# Designing a Two-Helix Minibinder Against DinB from *Puia*

A proline in an N-terminal loop is the most distinctive feature of this site. It is rigid and exposed, has no backbone N–H to offer, and presents a small greasy surface that a binder can cover. The target is the DNA damage-inducible protein DinB from *Puia*, possibly one domain of it, and the binder is a 76-residue minibinder. Every structure and every change in binding described here comes from a computational model's scoring of predicted interfaces, not from an experiment.

Target sequence: MIPKSEIIPAEFYQSYIDLIKESDFREAIKKNSKQFRKLVENIPRKKFDYAYAEGKWTIRQMLQHIIDAERVFSYRALRLSRKDATPLPGFDENQWAANDGGATRKWKDLLEEFGVVREATEYLYDALTDEQLRFVGTVNERPLNAFTIGFIIPGHVTHHMHILEARYL

Starting binder sequence: SMTRRYLEFLLRQLQRVRRENPGNPSPDARQTIQQLKRLIRRYLARAKAEFAASGSSGDDGDAAEALFAAAERLLQ

Modelled complex:
């Protein structure tokens, strides 16, 4: 098992990584999957399009963002795990949220999509060797590897769970 | 600066890979070493440029120059 001391310093993602207390990121992902599903399954229907202030995302937008971000993180992990050194771009999450068309998506379909995307993430990481996890590439002009992303994924969802609990619910 | 932290991390990784692959490294180990060297060259150049622009001196200046010298030795 790769020790947590090998997590790459992450200028943009450090706050997400810091939320993960487990040393085993695969355990963290599985636990996070259960915790998040339980939270979102119990969100009252009246809250789906609620935002706590003007200009803030609705809960539906936030769920769509979580799904979209995990697709991007897992795509980066896939490429890095194949020792692909091609520099990968960042993305503008606010621009993506503004253009997601997700306001009309059924809540049930969003929950099912999260489940499918997370299951794909888990299959990807279950198959990766330590060598594949350690390969360092360039993402948004910073070094990154699939090992570090393994903590970013559940940390990012945990971050949004905290926002949901503190500001929306 | 995050640039120096990235450089320090990359140097530790190169040292680890070389320690784990003594002698004639496998094709996979050679690819990993080449990738780490490319990244080290990039972040060394960035760190040197940031250092020159900052005007740092004293203990920080000595630490930066020691780091740069270590990176240059590992690239050879």
């Amino acid at each position: 098992m790769i020790p947590k001391s090998e997590i790459i310093p992450a200028e943009f993602y450090q706050s997400y990584i810091d939320l993960i207390k487990e040393s085993d990121f695969r355990e963290a992902i599985k636990k996070n999957s259960k915790q998040f599903r339980k939270l979102v399954e119990n969100i009252p229907r009246k809250k789906f399009d609620y935002a706590y202030a003007e200009g803030k995302w609705t809960i539906r937008q936030m769920l769509q963002h979580i799904i979209d971000a995990e697709r991007v993180f897992s795509y980066r992990a896939l490429r890095l795990s194949r020792k692909d050194a091609t520099p990968l771009p960042g993305f503008d999450e606010n621009q993506w949220a503004a253009n997601d068309g997700g306001a009309t998506r059924k809540w049930k379909d969003l929950l099912e999509e999260f489940g499918v995307v997370r299951e794909a993430t888990e299959y990807l990481y279950d198959a990766l060797t330590d060598e594949q996890l350690r390969f360092v590439g360039t993402v948004n002009e910073r070094p990154l590897n699939a090992f570090t992303i393994g903590f970013i994924i559940p940390g990012h969802v945990t971050h949004h769970m905290h926002i949901l609990e503190a500001r929306y619910l | 600066s995050m640039t120096r932290r990235y450089l320090e991390f990359l140097l530790r990784q190169l040292q680890r890979v070389r320690r784990e692959n003594p002698g004639n490294p496998s094709p996979d180990a050679r690819q990993t070493i080449q990738q780490l060297k490319r990244l080290i060259r990039r972040y060394l150049a960035r760190a040197k440029a940031e250092f020159a622009a900052s005007g740092s001196s004293g203990d920080d200046g000595d630490a930066a120059e020691a780091l740069f010298a270590a990176a240059e030795r590992l690239l050879q």

That proline is the target's P9. In the starting model, M2, Y6 and F9 on the binder's helix 1 all lie against it, and Y6 also reaches P143 on a target strand. Helix 2 covers a second stretch. There L36 and L39 rest on the target's V136, Q35 hydrogen-bonds through its side chain to the backbone of V136, and D28 forms a salt bridge with K83. Each candidate below is compared with the reference, meaning the best design so far.

## Q13E

This mutation changes a helix 1 residue from neutral to acidic, and predicted affinity increases. The contacts do not explain the gain. Q13 has only a marginal contact with the target's E6, and E13 places a second negative charge near that same residue. The model also loses the contact between F9 and E6 and the salt bridge between D28 and K83. The result is best held as an observation without a mechanism. E13 is carried into the reference.

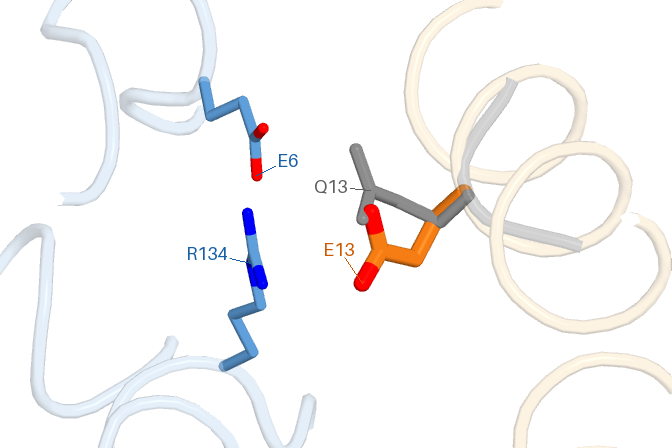
Close-up of Q13E, with the old side chain in gray, the new one in orange, and target residues E6 and R134 in blue. Each close-up shows one of several predicted models, with close polar atoms joined by dashes; the description keeps to bonds found in a majority of the models.

## Y6I

Replacing this helix 1 tyrosine with isoleucine is predicted to be severely damaging. In the reference, Y6 lies against the target's R142 and P143. With I6 the model finds no reliable pose, so there are no new contacts to read. A likely reason is that isoleucine, though hydrophobic, lacks tyrosine's aromatic ring and polar hydroxyl. The reference keeps Y6.

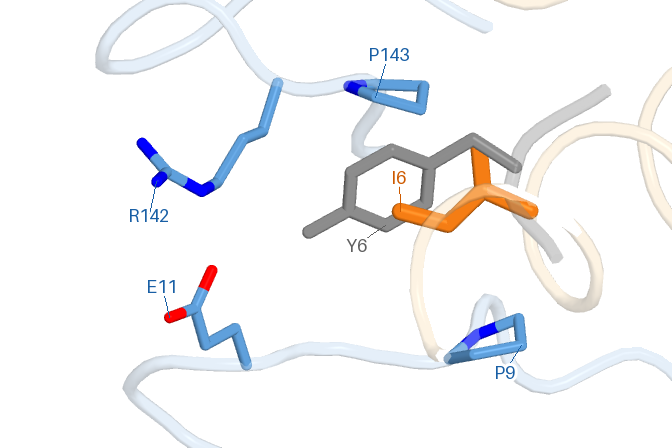
Close-up of Y6I with target residues P9, E11, R142 and P143.

## L39A and R42N

This candidate carries two helix 2 mutations, and its predicted affinity falls sharply. L39 covers the target's V136, while the side chain of R42 hydrogen-bonds to T138 on a strand. The variant has no dependable pose. Both replacements are shorter, so a loss of reach is a reasonable inference, but the pair cannot show which mutation matters more. The reference is unchanged.

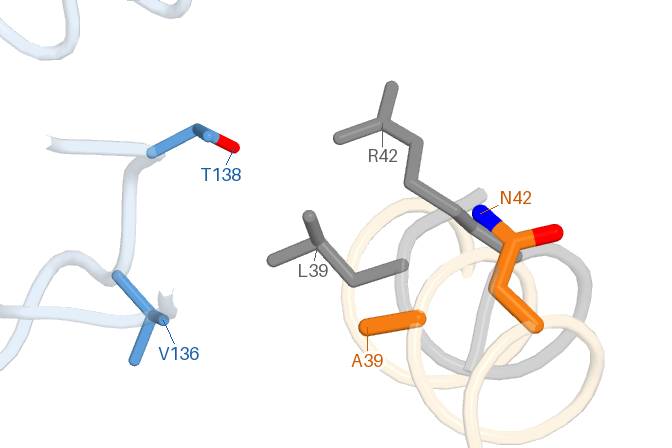
Close-up of L39A and R42N with target residues V136 and T138.

## F9A

Trimming this helix 1 phenylalanine to alanine lowers predicted affinity, a plain loss rather than a collapse. F9 rests on the target's I8 and P9. A9 keeps only a faint contact with P9 and loses I8. The probable cause is size, since a methyl group covers much less hydrophobic surface than a phenyl ring. F9 stays in the reference.

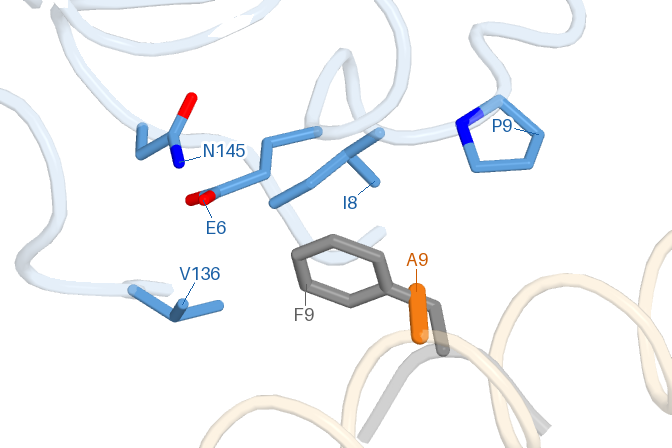
Close-up of F9A with target residues E6, I8, P9, V136 and N145.

## F9K and Q35M

Here a helix 1 mutation is joined by one on helix 2, and the combination is predicted to be highly damaging. F9 contacts I8 and P9. Q35 sits against the target's F135, and its side chain hydrogen-bonds to the backbone of V136. No trustworthy pose emerges for the variant. Lysine puts a charge where a greasy ring was, and methionine cannot replace the amide's hydrogen bond; either could contribute, and the pair does not separate them. The reference stands.

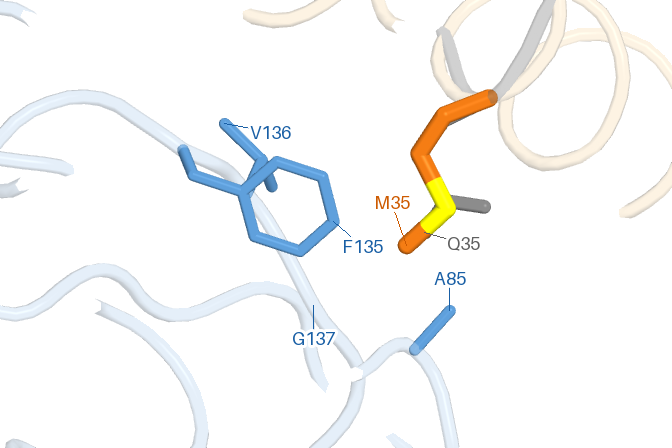
Close-up of Q35M, laid onto the earlier design's pose, with target residues A85, F135, V136 and G137.

## R5Q and L36P

For this pair, one mutation on each helix, predicted affinity drops by a large margin. R5 lies along the target's P9, and L36 covers V136. The variant's placement is not predicted with confidence. Proline within a helix tends to disrupt it, so L36P is a plausible source of trouble, but R5Q changes at the same time and its share is unknown. Neither mutation is kept.

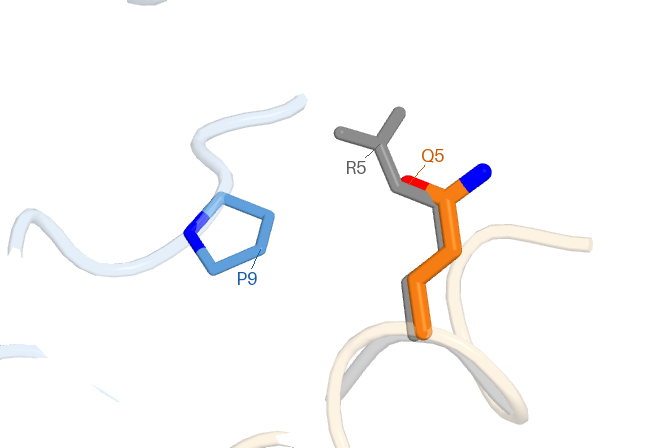
Close-up of R5Q, laid onto the earlier design's pose, with target residue P9.

## Y43W

Exchanging one aromatic residue for a larger one on helix 2 is predicted to be advantageous. Y43 contacts P143 and hydrogen-bonds through its side chain to the backbone of E141. W43 gives up that bond and instead covers both R142 and P143. Elsewhere, Y6 gains a contact with I8 and a side-chain hydrogen bond to the backbone of E11, while R42 loses its bond to T138. The broader aromatic surface of tryptophan may account for the gain. W43 joins E13 in the reference.

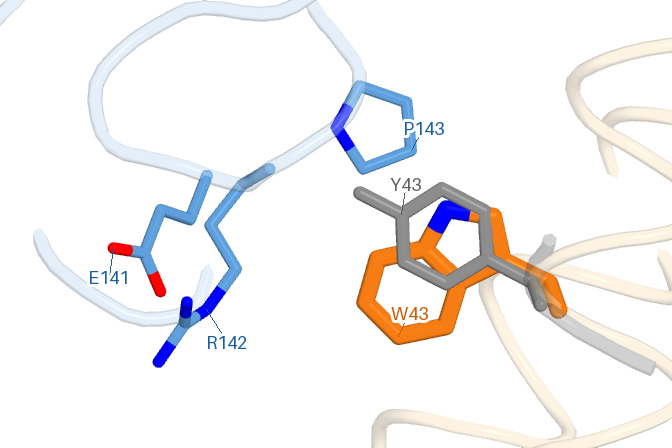
Close-up of Y43W with target residues E141, R142 and P143.

## Y6P and F9Y

Two neighboring helix 1 contacts change together, and the predicted loss of affinity is large. In the current reference, Y6 touches I8, P9, R142 and P143 and bonds to the backbone of E11, while F9 covers I8 and P9. The model cannot place the variant reliably. Proline removes tyrosine's ring and hydroxyl and may also disturb the helix. F9Y is a milder change, but its own effect stays hidden. Y6 and F9 remain.

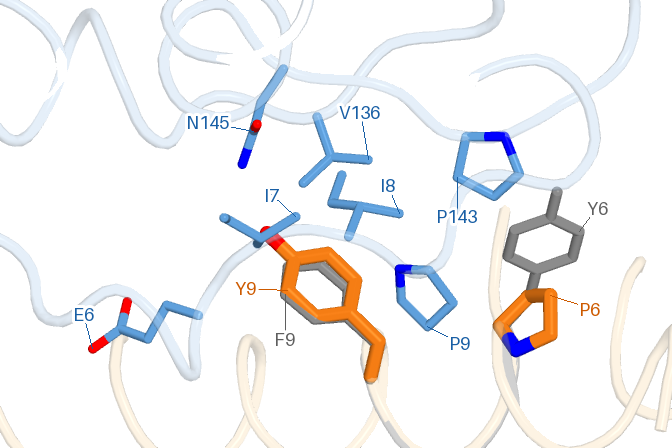
Close-up of F9Y and Y6P, laid onto the earlier design's pose, with target residues E6, I7, I8, P9, V136, P143 and N145.

## Q35N and W43M

These two helix 2 mutations together bring a steep fall in predicted affinity. N35 still touches F135 and still hydrogen-bonds to the backbone of V136, so its listed contacts match those of Q35. W43, by contrast, covers R142 and P143, whereas M43 makes only weak contact with E141 and P143. L10 gains a contact with P143, which evidently does not compensate. The contacts point toward the lost tryptophan ring, though without a single-mutation test that remains a suspicion. The reference does not change.

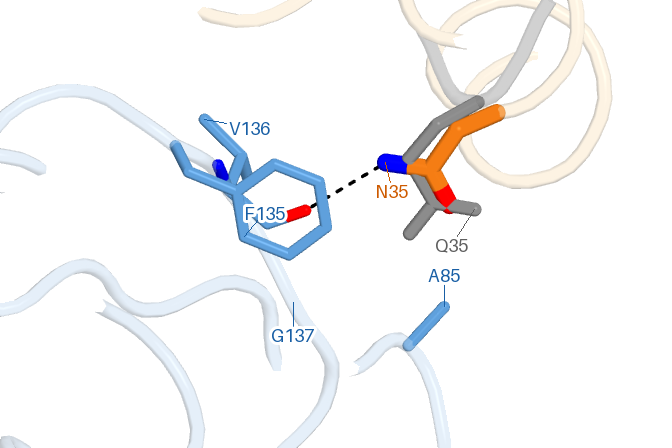
Close-up of Q35N with target residues A85, F135, V136 and G137.

## L10I and R16A

Both mutations lie on helix 1, and jointly they are predicted to be strongly damaging. L10 has just a slight contact with V136. R16 lies against the target's R134 despite their matching positive charges. The variant yields no convincing pose. Alanine removes most of the arginine side chain, so lost contact surface is one possible reason, but L10I cannot be excluded. Both original residues are retained.

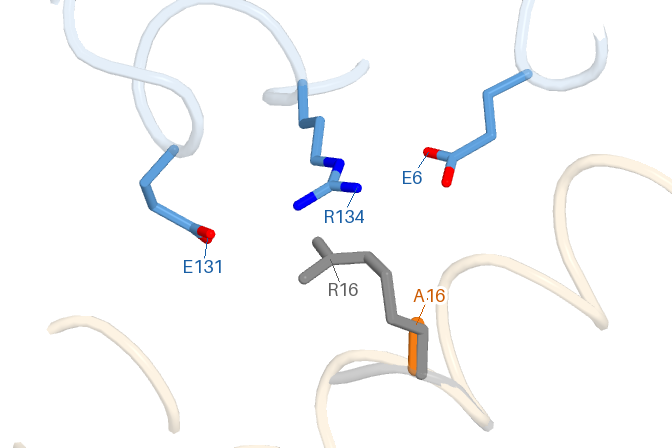
Close-up of R16A, laid onto the earlier design's pose, with target residues E6, E131 and R134.

## Y6K

Lysine in place of the helix 1 tyrosine causes a large predicted decrease in affinity. Y6 has the same broad set of contacts as before: I8, P9, R142, P143 and the backbone of E11. For K6 the model offers no pose worth interpreting. Lysine is long and can hydrogen-bond, but it has no aromatic ring and would bring a positive charge toward a region containing R142. The reference keeps its tyrosine.

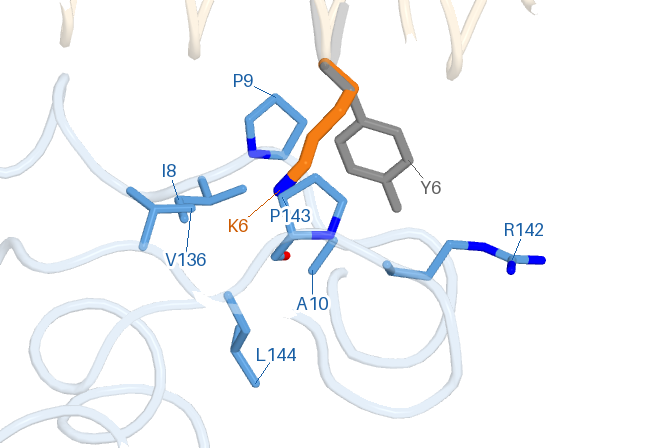
Close-up of Y6K, laid onto the earlier design's pose, with target residues I8, P9, A10, V136, R142, P143 and L144.

## M2W and E13Y

With two larger aromatic residues placed on helix 1, predicted affinity decreases, plainly but not drastically. The contacts would suggest otherwise. M2 touches P9 and E11, while W2 adds A10 and Q14. E13 has only its uneasy proximity to E6, while Y13 covers V136 and hydrogen-bonds through its side chain to the backbone of R134. Y6 gains contacts with P9 and E11, and R16 forms a salt bridge with E6. The one listed loss is L36's contact with V136, which may matter but does not settle the question. More contacts need not mean a better predicted binder. M2 and E13 stay.

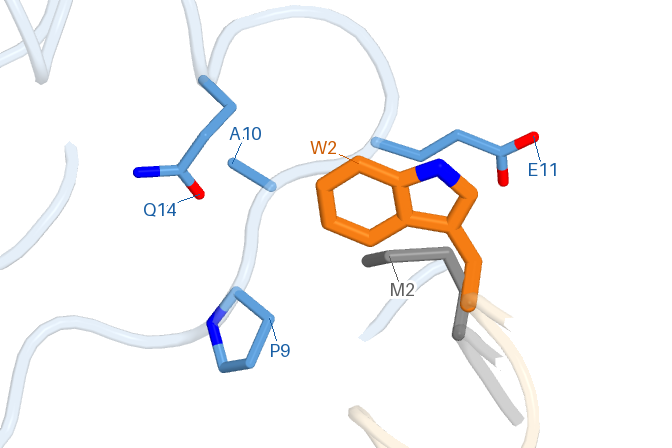
Close-up of M2W with target residues P9, A10, E11 and Q14.

## Y6I, with W43 in place

The same isoleucine mutation is now tested in the newer reference, and again it is predicted to be severely damaging. Y6 contacts I8, P9, R142 and P143 and bonds to the backbone of E11; I6 leaves the model without a reliable pose. As before, the missing ring and hydroxyl are the likely explanation. The tryptophan on helix 2 does not rescue the change, and Y6 is kept.

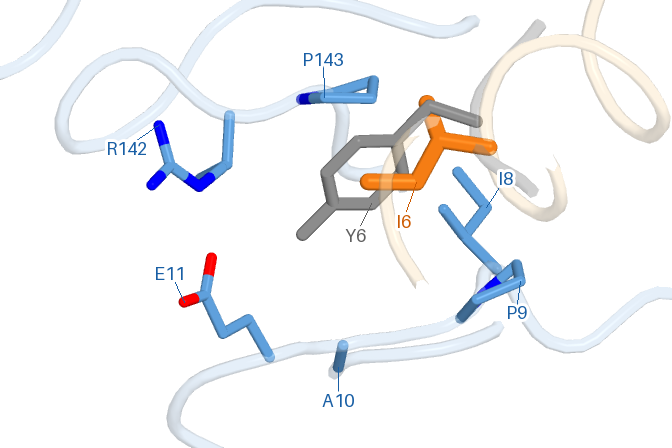
Close-up of Y6I with target residues I8, P9, A10, E11, R142 and P143.

## D28S and Q31I

Two helix 2 mutations face the target's K83, and together they raise predicted affinity. In the reference, D28 and Q31 each make only slight contact with that lysine. S28 hydrogen-bonds to K83 through both its backbone and its side chain, and I31 lies against it. Isoleucine may suit the hydrocarbon part of the lysine side chain, but the gain belongs to the pair, not to either mutation alone. S28 and I31 enter the reference.

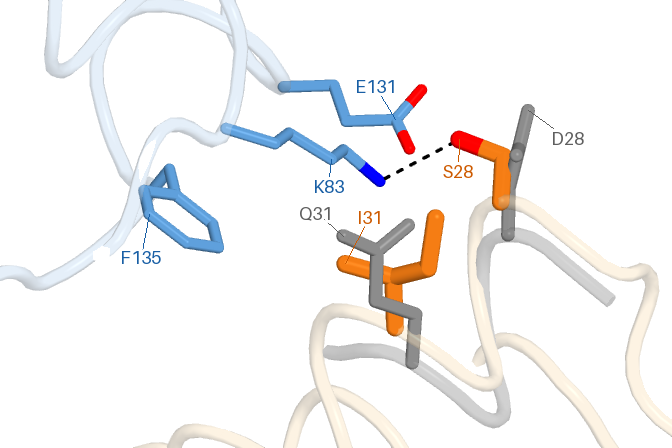
Close-up of D28S and Q31I with target residues K83, E131 and F135.

## Q35L

Leucine at this helix 2 position is predicted to be heavily damaging. Q35 touches F135 and hydrogen-bonds to the backbone of V136. L35 touches A85 and F135 but loses the bond, as a purely hydrocarbon side chain must. The backbone bond from S28 to K83 and the contact between I31 and K83 disappear as well. This time the mutation stands alone, so the loss can be assigned to position 35. Q35 remains.

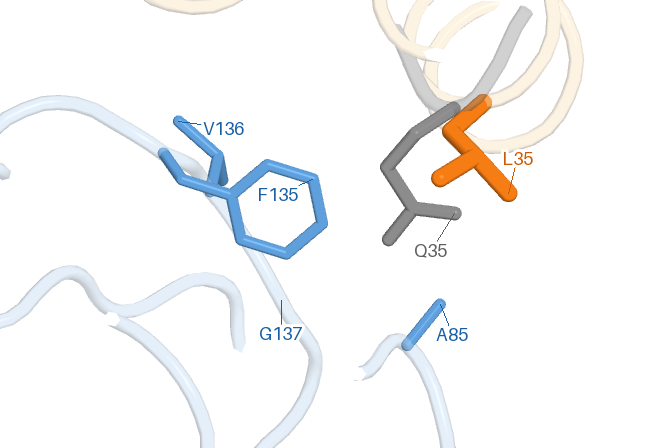
Close-up of Q35L with target residues A85, F135, V136 and G137.

## The best design

The best design carries Q13E, Y43W, D28S and Q31I, and its predicted affinity is far above that of the starting binder.

Final binder sequence: SMTRRYLEFLLRELQRVRRENPGNPSPSARITIQQLKRLIRRWLARAKAEFAASGSSGDDGDAAEALFAAAERLLQ

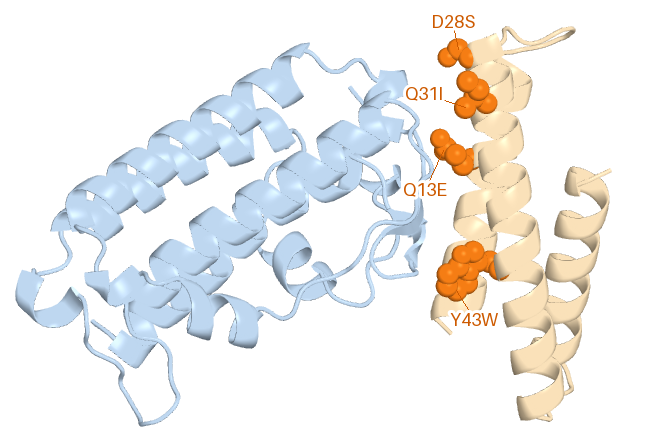
The whole final complex, with the target in pale blue, the binder in pale orange, and the side chains that differ from the start shown as orange spheres.

## What this target wants from a binder

The predictions favor an aromatic clamp around the loop at P9 and the strand at R142 and P143. Position 6 is the clearest case: tyrosine is strongly preferred, and isoleucine and lysine each fail there on their own. Position 9 wants a large hydrophobic ring, since alanine alone costs affinity; lysine and tyrosine were tried only alongside other mutations. At position 43, tryptophan is favored over tyrosine, and methionine looks poor, though only in a paired test.

Beside V136, position 35 needs a side chain that can hydrogen-bond to the target's backbone. Leucine fails alone, methionine fails in a pair, and asparagine keeps the bond but appears only in a failing pair. L36 and L39 supply greasy cover for V136, and the predictions give reason to keep them, although their replacements were never tested singly. The same caution applies to R5, L10, R16 and R42.

Near K83, serine at 28 with isoleucine at 31 is favored as a pair. Glutamate at 13 is also favored, for reasons the contacts leave open. Above all, the predictions advise against giving up the ring at position 6 or the hydrogen bond at position 35, and against assuming that a bulkier side chain with more contacts will bind better.